Engineer: What is the starting design, and how does it sit on its target?

The target is competence protein TfoX from Paenibacillaceae, possibly a single domain: MLMKKTMGLKNIGAKTEPWLREVGVNGYNDLNRIGSVETYRRLKSMYPDKINLLALYALEAALWNIHWLELAPDVKEQLKHEAQAALANTHNSPD

The binder is a nanobody, numbered sequentially along its chain: QVQLVESGGGLVQAGGSLRLSCAASGRIFDDYVMGWFRQAQGKEREFVATIKWSGGRTYYTNSVKGRFTISRDDATNTVYLQMNSLKPEDTAIYYCAAGRVGKGGMLRDDEDVDYWGQGTQVTVSS

Predicted starting complex, target first:
């Protein structure tokens, strides 16, 4: 058995875990491989009215095992910029 | 236990390039984060760049973005800092640093660091 009973991801609660499984994230190793920005892009594509930038920050902070409020402002700015670029490519290259 | 040995420092003219290396002895685990700090004379040691060992996520201090690139080679347990377009304000002792995810935060502050290298001097002349 390689799968955890829960994902065990800091900042990620029971409401979000089913959505993460739908986009191919079942735990830390999947999130680390896919990355926070691409995971966010997938979630935003599936649930645009429920997913906002807080989810992006929570995903990245989970990879560092810190609370998302501990992300420095310049880190948040970088993530936001990358996410904007990723979402723009989705509109130009539909999956 | 991890020991870090830096190399590649030196004297370079503004606009030039240097590549720093940091060889790690001992086991580097997937939950390690490595990076570079620097300390200019009369200043506090400051974060330069960090790389998460697993996954390779990087972050840079604003003043070096676009000029410096941190990378790693898992086969040799070595971290690199490629420094391009060097400026006199980049003059400092550069320290390799390592810590653990969850205990060492994002390796952006001295208290995040579990292991320090001895440092290598970089001097950029105008």
């Amino acid at each position: 058995m390689l799968m955890k009973k829960t994902m065990g991801l800091k900042n990620i609660g029971a409401k979000t875990e089913p959505w993460l499984r739908e986009v191919g994230v079942n735990g830390y190793n999947d999130l680390n491989r896919i990355g926070s920005v691409e995971t966010y892009r997938r979630l935003k594509s599936m649930y645009p009215d429920k997913i906002n930038l807080l989810a992006l920050y929570a995903l990245e902070a989970a990879l560092w095992n810190i609370h998302w409020l501990e992300l420095a402002p310049d880190v948040k700015e970088q993530l936001k910029h990358e996410a904007q670029a990723a979402l723009a490519n989705t509109h130009n290259s539909p999956d | 236990q991890v020991q870090l040995v830096e190399s590649g420092g030196g004297l370079v003219q503004a606009g030039g390039s240097l590549r720093l290396s940091c060889a790690a002895s001992g086991r580097i685990f997937d939950d390690y984060v490595m990076g570079w700090f620097r300390q200019a004379q009369g200043k506090e040691r400051e974060f330069v760049a960090t790389i998460k060992w697993s996954g390779g996520r990087t972050y840079y201090t604003n003043s070096v973005k676009g000029r410096f690139t941190i990378s790693r080679d898992d086969a040799t347990n070595t971290v690199y800092l490629q420094m391009n377009s060097l400026k006199p304000e980049d003059t400092a002792i550069y320290y390799c640093a390592a810590g653990r995810v969850g205990k060492g935060g994002m390796l952006r502050d001295d208290e995040d660091v579990d292991y320090w290298g001895q440092g290598t001097q970089v001097t950029v002349s105008s």

Analyst: All structures here are computed, and every statement about binding rests on prediction rather than measurement. The nanobody covers a mostly helical patch, with its Val33, Lys52, Tyr59, Val101 and Met106 gathered around target Trp64. In CDR2, Lys52 and Ser54 hydrogen-bond to target Asn32, and Arg57 forms salt bridges with target Glu60 and Glu82. In CDR3, Arg108 pairs with target Asp74. This design is our initial reference.

Engineer: What does p.Val33Ala + p.Asp109Ser do?

Analyst: Val33, in CDR1, rests against target Trp64, while Asp109, in CDR3, has no lasting contact. Predicted affinity falls sharply, and the variant cannot be placed reliably. Thinner packing or an altered loop could be responsible.

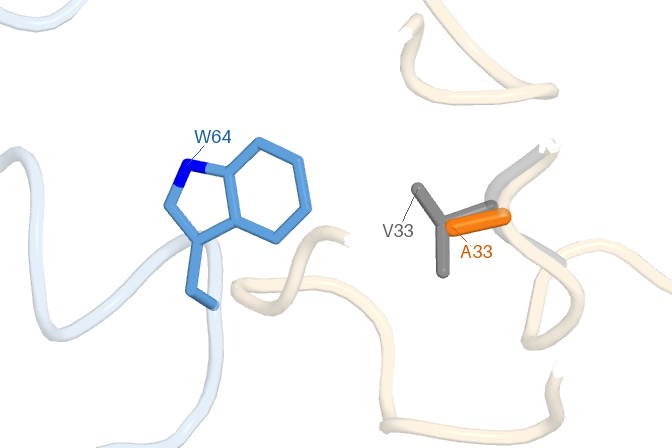
p.Val33Ala near target Trp64, overlaid on the earlier pose, with the old side chain gray, the new one orange and target residues blue. Throughout, dashed lines are the polar contacts of just the one model drawn; the discussion ignores those that don't recur across predictions.

Engineer: And p.Thr58Glu + p.Gly105Lys?

Analyst: Thr58 grazes target Gln78, and Gly105 grazes target Trp64 and Ile66. Predicted affinity is essentially unchanged, so the reference stays. Glu58 still skims Gln78, and Lys105 only brushes target Ile66 and Glu70. Both seem too peripheral for their charges to matter.

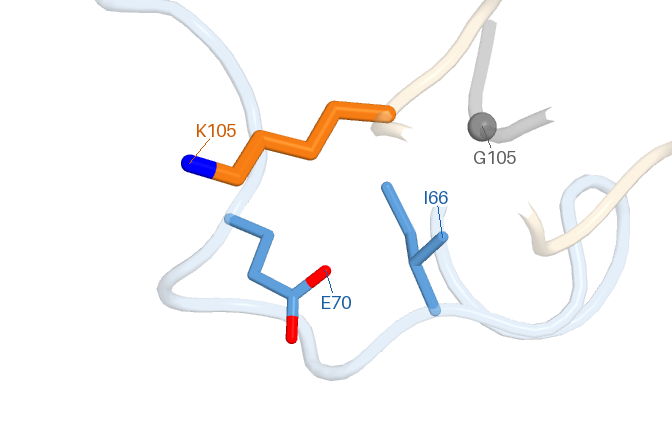
p.Gly105Lys with target Ile66 and Glu70.

Engineer: What about p.Thr50Trp + p.Tyr59Ser?

Analyst: Thr50 has no stable contact. Tyr59 hydrogen-bonds to target Glu60 and lies against target Trp64, Val75 and Gln78. Predicted affinity holds level, and the reference stands. Trp50 now covers Trp64 and Val75, and Ser59 bonds to target Asp74. CDR2 gains bonds to Gln78 but loses some to target Tyr28 and Asn32. One aromatic ring plausibly compensates for the other.

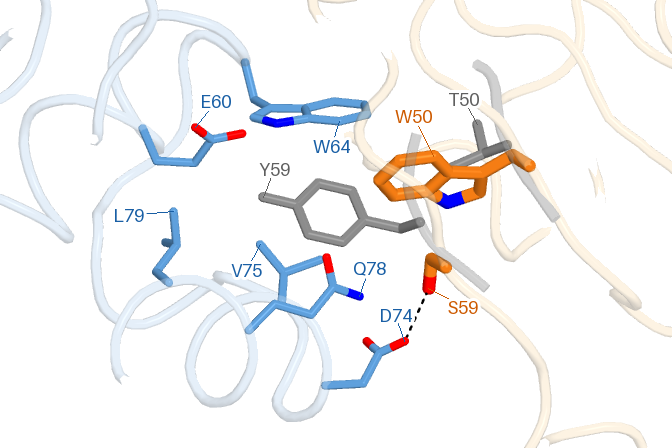
p.Thr50Trp + p.Tyr59Ser with target Glu60, Trp64, Asp74 and Val75.

Engineer: How does p.Thr58Arg + p.Arg108Ser fare?

Analyst: Thr58 has only its light touch on target Gln78, whereas Arg108 holds the salt bridge to target Asp74. This variant is predicted to bind far worse, with no dependable pose. Losing the bridge is the likelier cause, though Arg58 may contribute.

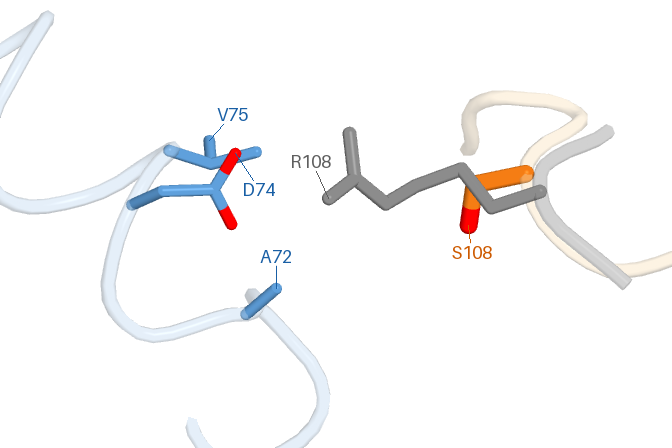
p.Arg108Ser near target Asp74 and Val75, overlaid on the earlier pose.

Engineer: What happens with p.Phe29Asp?

Analyst: Phe29, in CDR1, makes no sustained contact with the target. Predicted affinity rises, and this becomes the reference. Asp29 makes none either, although the Thr58 backbone gains a hydrogen bond to target Gln78. The effect is presumably indirect, and the contacts do not establish why.

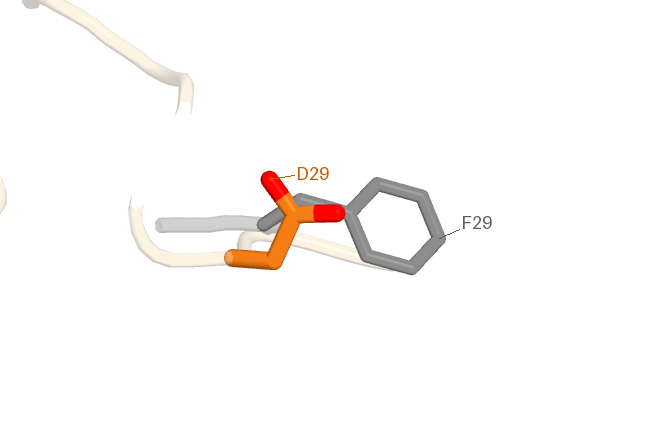
p.Phe29Asp, with no target residue close enough to draw.

Engineer: And p.Val33Ala + p.Val101Ile?

Analyst: Both valines press on target Trp64. Predicted affinity increases, so both mutations carry forward. Ala33 and Ile101 keep that packing, Gly102 gains a backbone-to-backbone hydrogen bond with Trp64, and Arg108 now leans on target Val75. Shrinking one side chain while enlarging the other may seat the ring better, but neither can be credited alone.

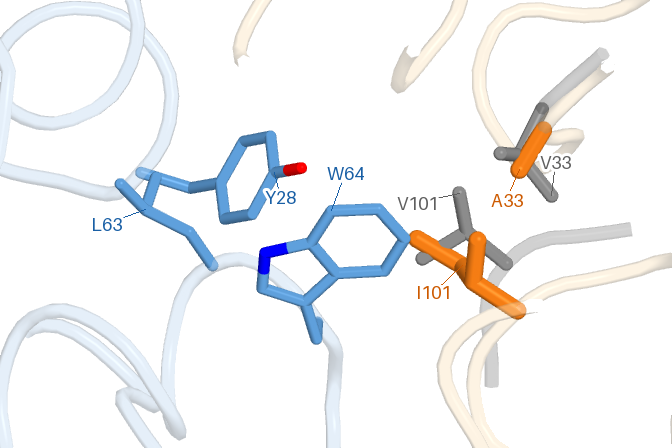
p.Val33Ala + p.Val101Ile with target Tyr28, Leu63 and Trp64.

Engineer: What comes of p.Arg57Met + p.Gly104Gln?

Analyst: Arg57 bridges target Glu60 and Glu82 and now also touches target Trp64. Gly104 skims target Ile66 and Glu70. Predicted affinity decreases, and the reference stays. Met57 lies against target Leu79 and Glu82, while Gln104 finds no steady partner. Lys52 also loses its bond to target Tyr28, and Met106 its contact with target Leu71. Neutral methionine probably cannot replace the charge pairing.

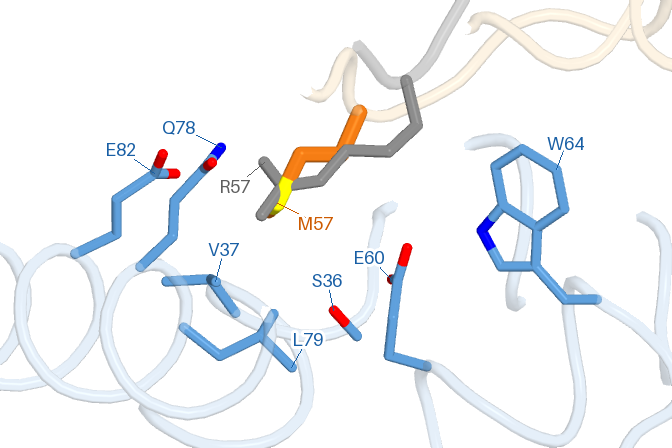
p.Arg57Met with target Glu60, Leu79 and Glu82.

Engineer: What about p.Arg57Tyr + p.Ile101Phe?

Analyst: These replace the arginine bridging the target's glutamates and the isoleucine against target Trp64. The variant is predicted to bind worse and is dropped. Tyr57 turns toward target Asn32, Gly35 and Leu63, bonding to the Asn32 backbone, while Phe101 stays on Trp64. The missing salt bridges are again suspect, though phenylalanine may also fit less well.

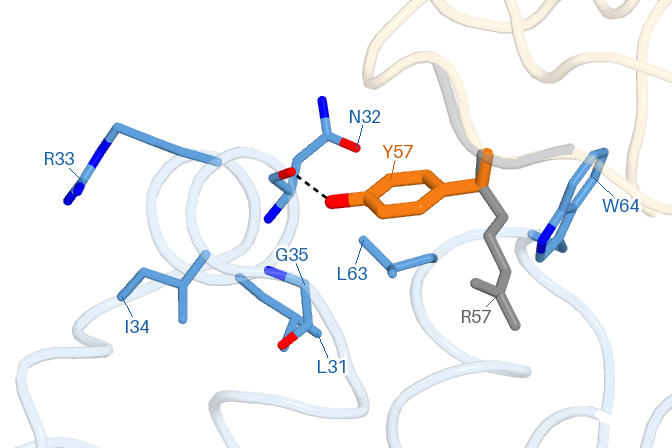
p.Arg57Tyr with target Asn32, Gly35 and Leu63.

Engineer: And p.Arg57Gln + p.Ile101Val?

Analyst: The same salt bridges and Trp64 packing are involved. Predicted affinity falls steeply, no reliable pose emerges, and the reference stands. Glutamine lacks the charge, and valine may leave a gap beside Ala33. That Ala33 and Val101 combination also occurs in the earlier p.Val33Ala + p.Asp109Ser variant, which is suggestive but inconclusive.

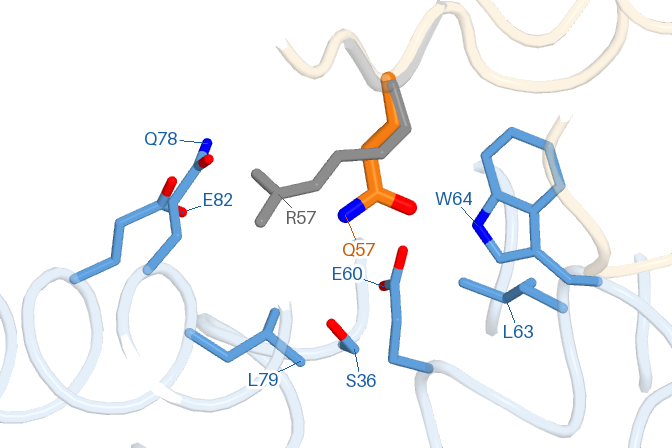
p.Arg57Gln near target Glu60 and Glu82, overlaid on the earlier pose.

Engineer: What does p.Lys52His do?

Analyst: Lys52 hydrogen-bonds to target Tyr28 and Asn32, its chain lying along target Leu63 and Trp64. Predicted affinity decreases, so lysine stays. His52 keeps Tyr28 and Trp64 and bonds to the Leu63 backbone, but loses Asn32. Lysine's length and flexibility seem to suit this spot better.

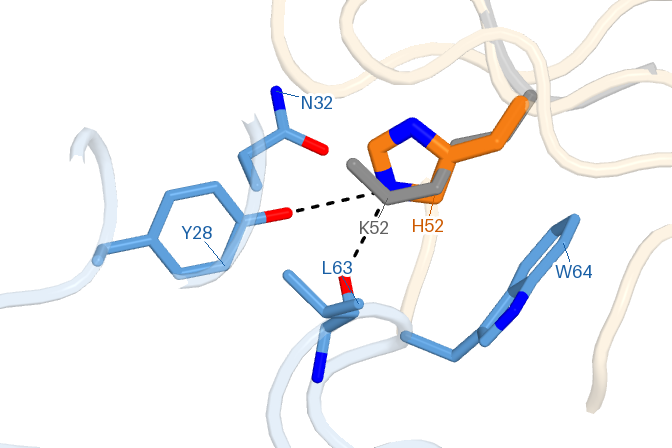
p.Lys52His with target Tyr28, Asn32, Leu63 and Trp64.

Engineer: How about p.Ala33Arg + p.Lys52Trp?

Analyst: Both original residues flank target Trp64, and Lys52 supplies those hydrogen bonds. The pair is predicted to bind much worse and is discarded. With no trustworthy pose, crowding of Trp64 by the bulkier side chains is only a plausible guess.

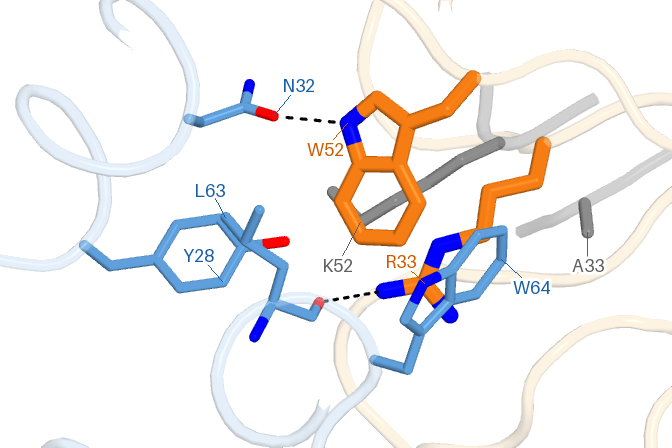
p.Ala33Arg + p.Lys52Trp with target Tyr28, Asn32, Leu63 and Trp64.

Engineer: And p.Ser54Asn + p.Arg108Lys?

Analyst: Ser54 bonds to target Asn32, and Arg108 engages target Asp74 and Val75. Predicted affinity falls, leaving the reference in place. Asn54 and Lys108 keep the same partners, so the contacts offer no explanation. Arginine's broad guanidinium group may pair better with aspartate, but either mutation could be responsible.

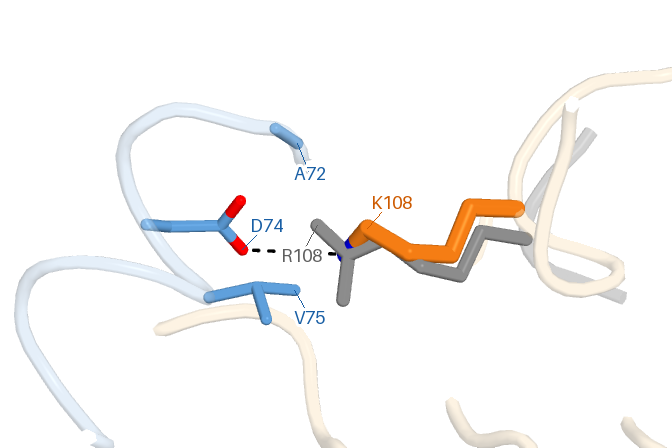
p.Arg108Lys with target Asp74 and Val75.

Engineer: What happens with p.Gly105Ser?

Analyst: Gly105 just brushes target Ile66. Predicted affinity hardly moves, and glycine is kept. Ser105 has no persistent contact, which suggests that a side chain here adds little.

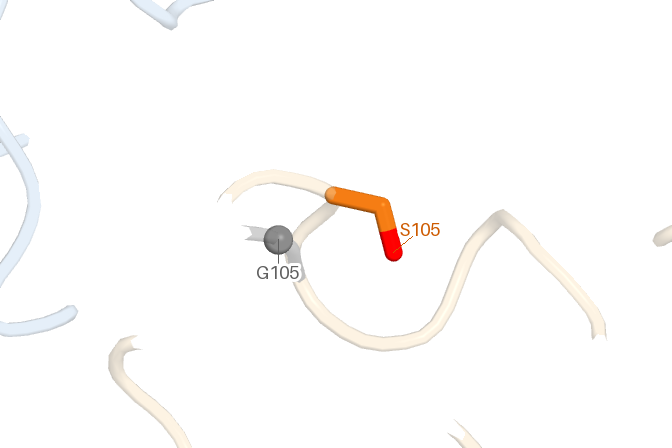
p.Gly105Ser, with no target residue close enough to draw.

Engineer: What about p.Gly102Ser + p.Lys103Arg?

Analyst: Gly102 bonds backbone-to-backbone with target Trp64, while Lys103 has no steady partner. This variant is predicted to bind better and becomes the reference. The Ser102 backbone bonds to target Asn65, Arg103 grazes that residue, and Gly105 takes over the backbone bond with Trp64. CDR3 appears to settle more favorably along the target loop, though the mutations cannot be separated.

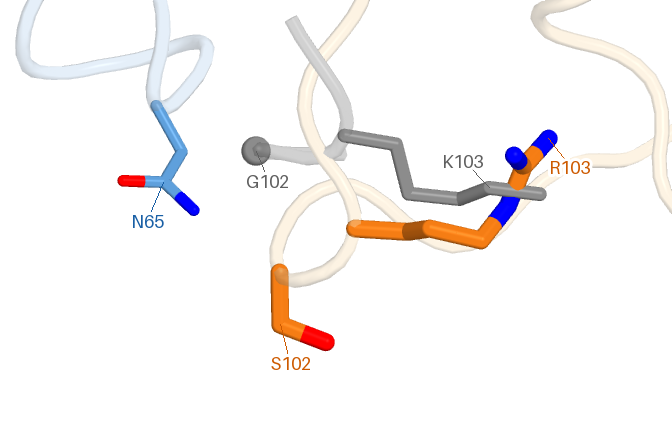
p.Gly102Ser + p.Lys103Arg with target Asn65, the old binder overlaid on the new pose.

Engineer: And p.Arg100Asp + p.Leu107Gly?

Analyst: Neither CDR3 residue contacts the target consistently. Predicted affinity decreases, so neither mutation is kept. The replacements make no steady contact either, but Ala33 loses its packing on target Trp64. The original residues may support the loop's shape, which charge reversal or added flexibility could disturb.

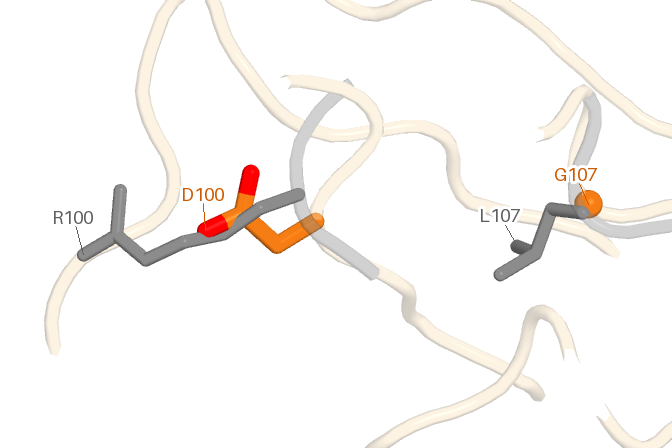
p.Arg100Asp + p.Leu107Gly, with no target residue close enough to draw.

Engineer: How does p.Ser102Tyr + p.Met106Tyr fare?

Analyst: Ser102 has its backbone bond to target Asn65, and Met106 nestles against target Trp64, Ile66 and Val75. Predicted affinity falls by a wide margin, and the reference holds. Tyr106 packs against Trp64, Ile66 and target Leu71 and bonds to the backbone of target Glu70 and Ala72, but leaves Val75. Tyr102 merely grazes Asn65, and Gly105 loses its bond to Trp64. Together, the rings probably displace CDR3.

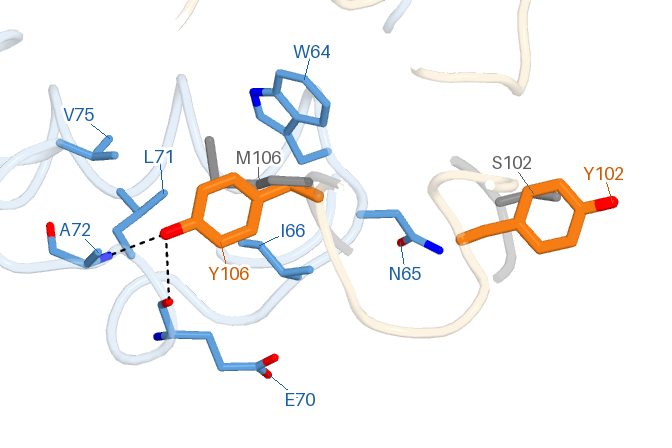
p.Ser102Tyr + p.Met106Tyr with target Trp64, Asn65, Ile66, Glu70 and Ala72.

Engineer: What about p.Gly55Ala + p.Ser102His?

Analyst: Gly55 skims target Asn32, and Ser102 bonds to target Asn65. Predicted affinity stays about the same, as does the reference. Ala55 and His102 preserve those contacts. Lys52 trades packing on target Leu63 for a bond to its backbone, and Arg57 leaves target Trp64. Position 102 bonds through its backbone, which may explain why histidine is tolerated.

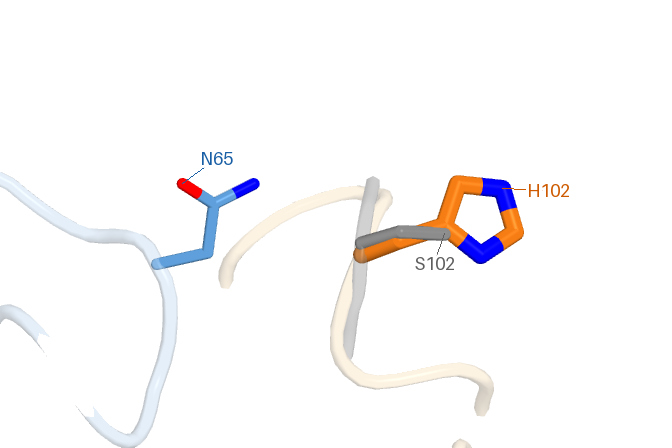
p.Ser102His with target Asn65.

Engineer: Which design comes out best overall?

Analyst: It carries p.Phe29Asp + p.Val33Ala + p.Val101Ile + p.Gly102Ser + p.Lys103Arg. It is predicted to bind far better than the start, with a confidently modelled interface.

Its sequence is: QVQLVESGGGLVQAGGSLRLSCAASGRIDDDYAMGWFRQAQGKEREFVATIKWSGGRTYYTNSVKGRFTISRDDATNTVYLQMNSLKPEDTAIYYCAAGRISRGGMLRDDEDVDYWGQGTQVTVSS

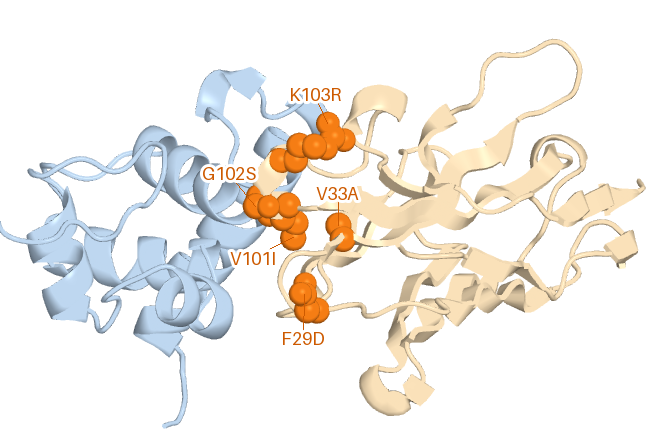
The final complex, with the target pale blue, the binder pale orange and side chains that differ from the start as orange spheres.

Engineer: So what does this target want from a binder?

Analyst: The predictions favor a snug hydrophobic surround for target Trp64: small Ala33 paired with Ile101, flexible Met106 and aromatic Tyr59, whose loss Trp50 may offset. Around that core, they favor Arg57 for target Glu60 and Glu82, Arg108 for target Asp74, Lys52 for target Tyr28 and Asn32, and Ser54 for Asn32. CDR3 does best with its backbone bonded to target Trp64 and Asn65, and Asp29 helps without direct contact.

They argue against removing those salt bridges, crowding binder positions 33 and 52, or placing tyrosines at both 102 and 106. Arg100 and Leu107 are also best left alone despite lacking steady contacts. Most of this evidence comes from paired mutations, so individual preferences remain tentative.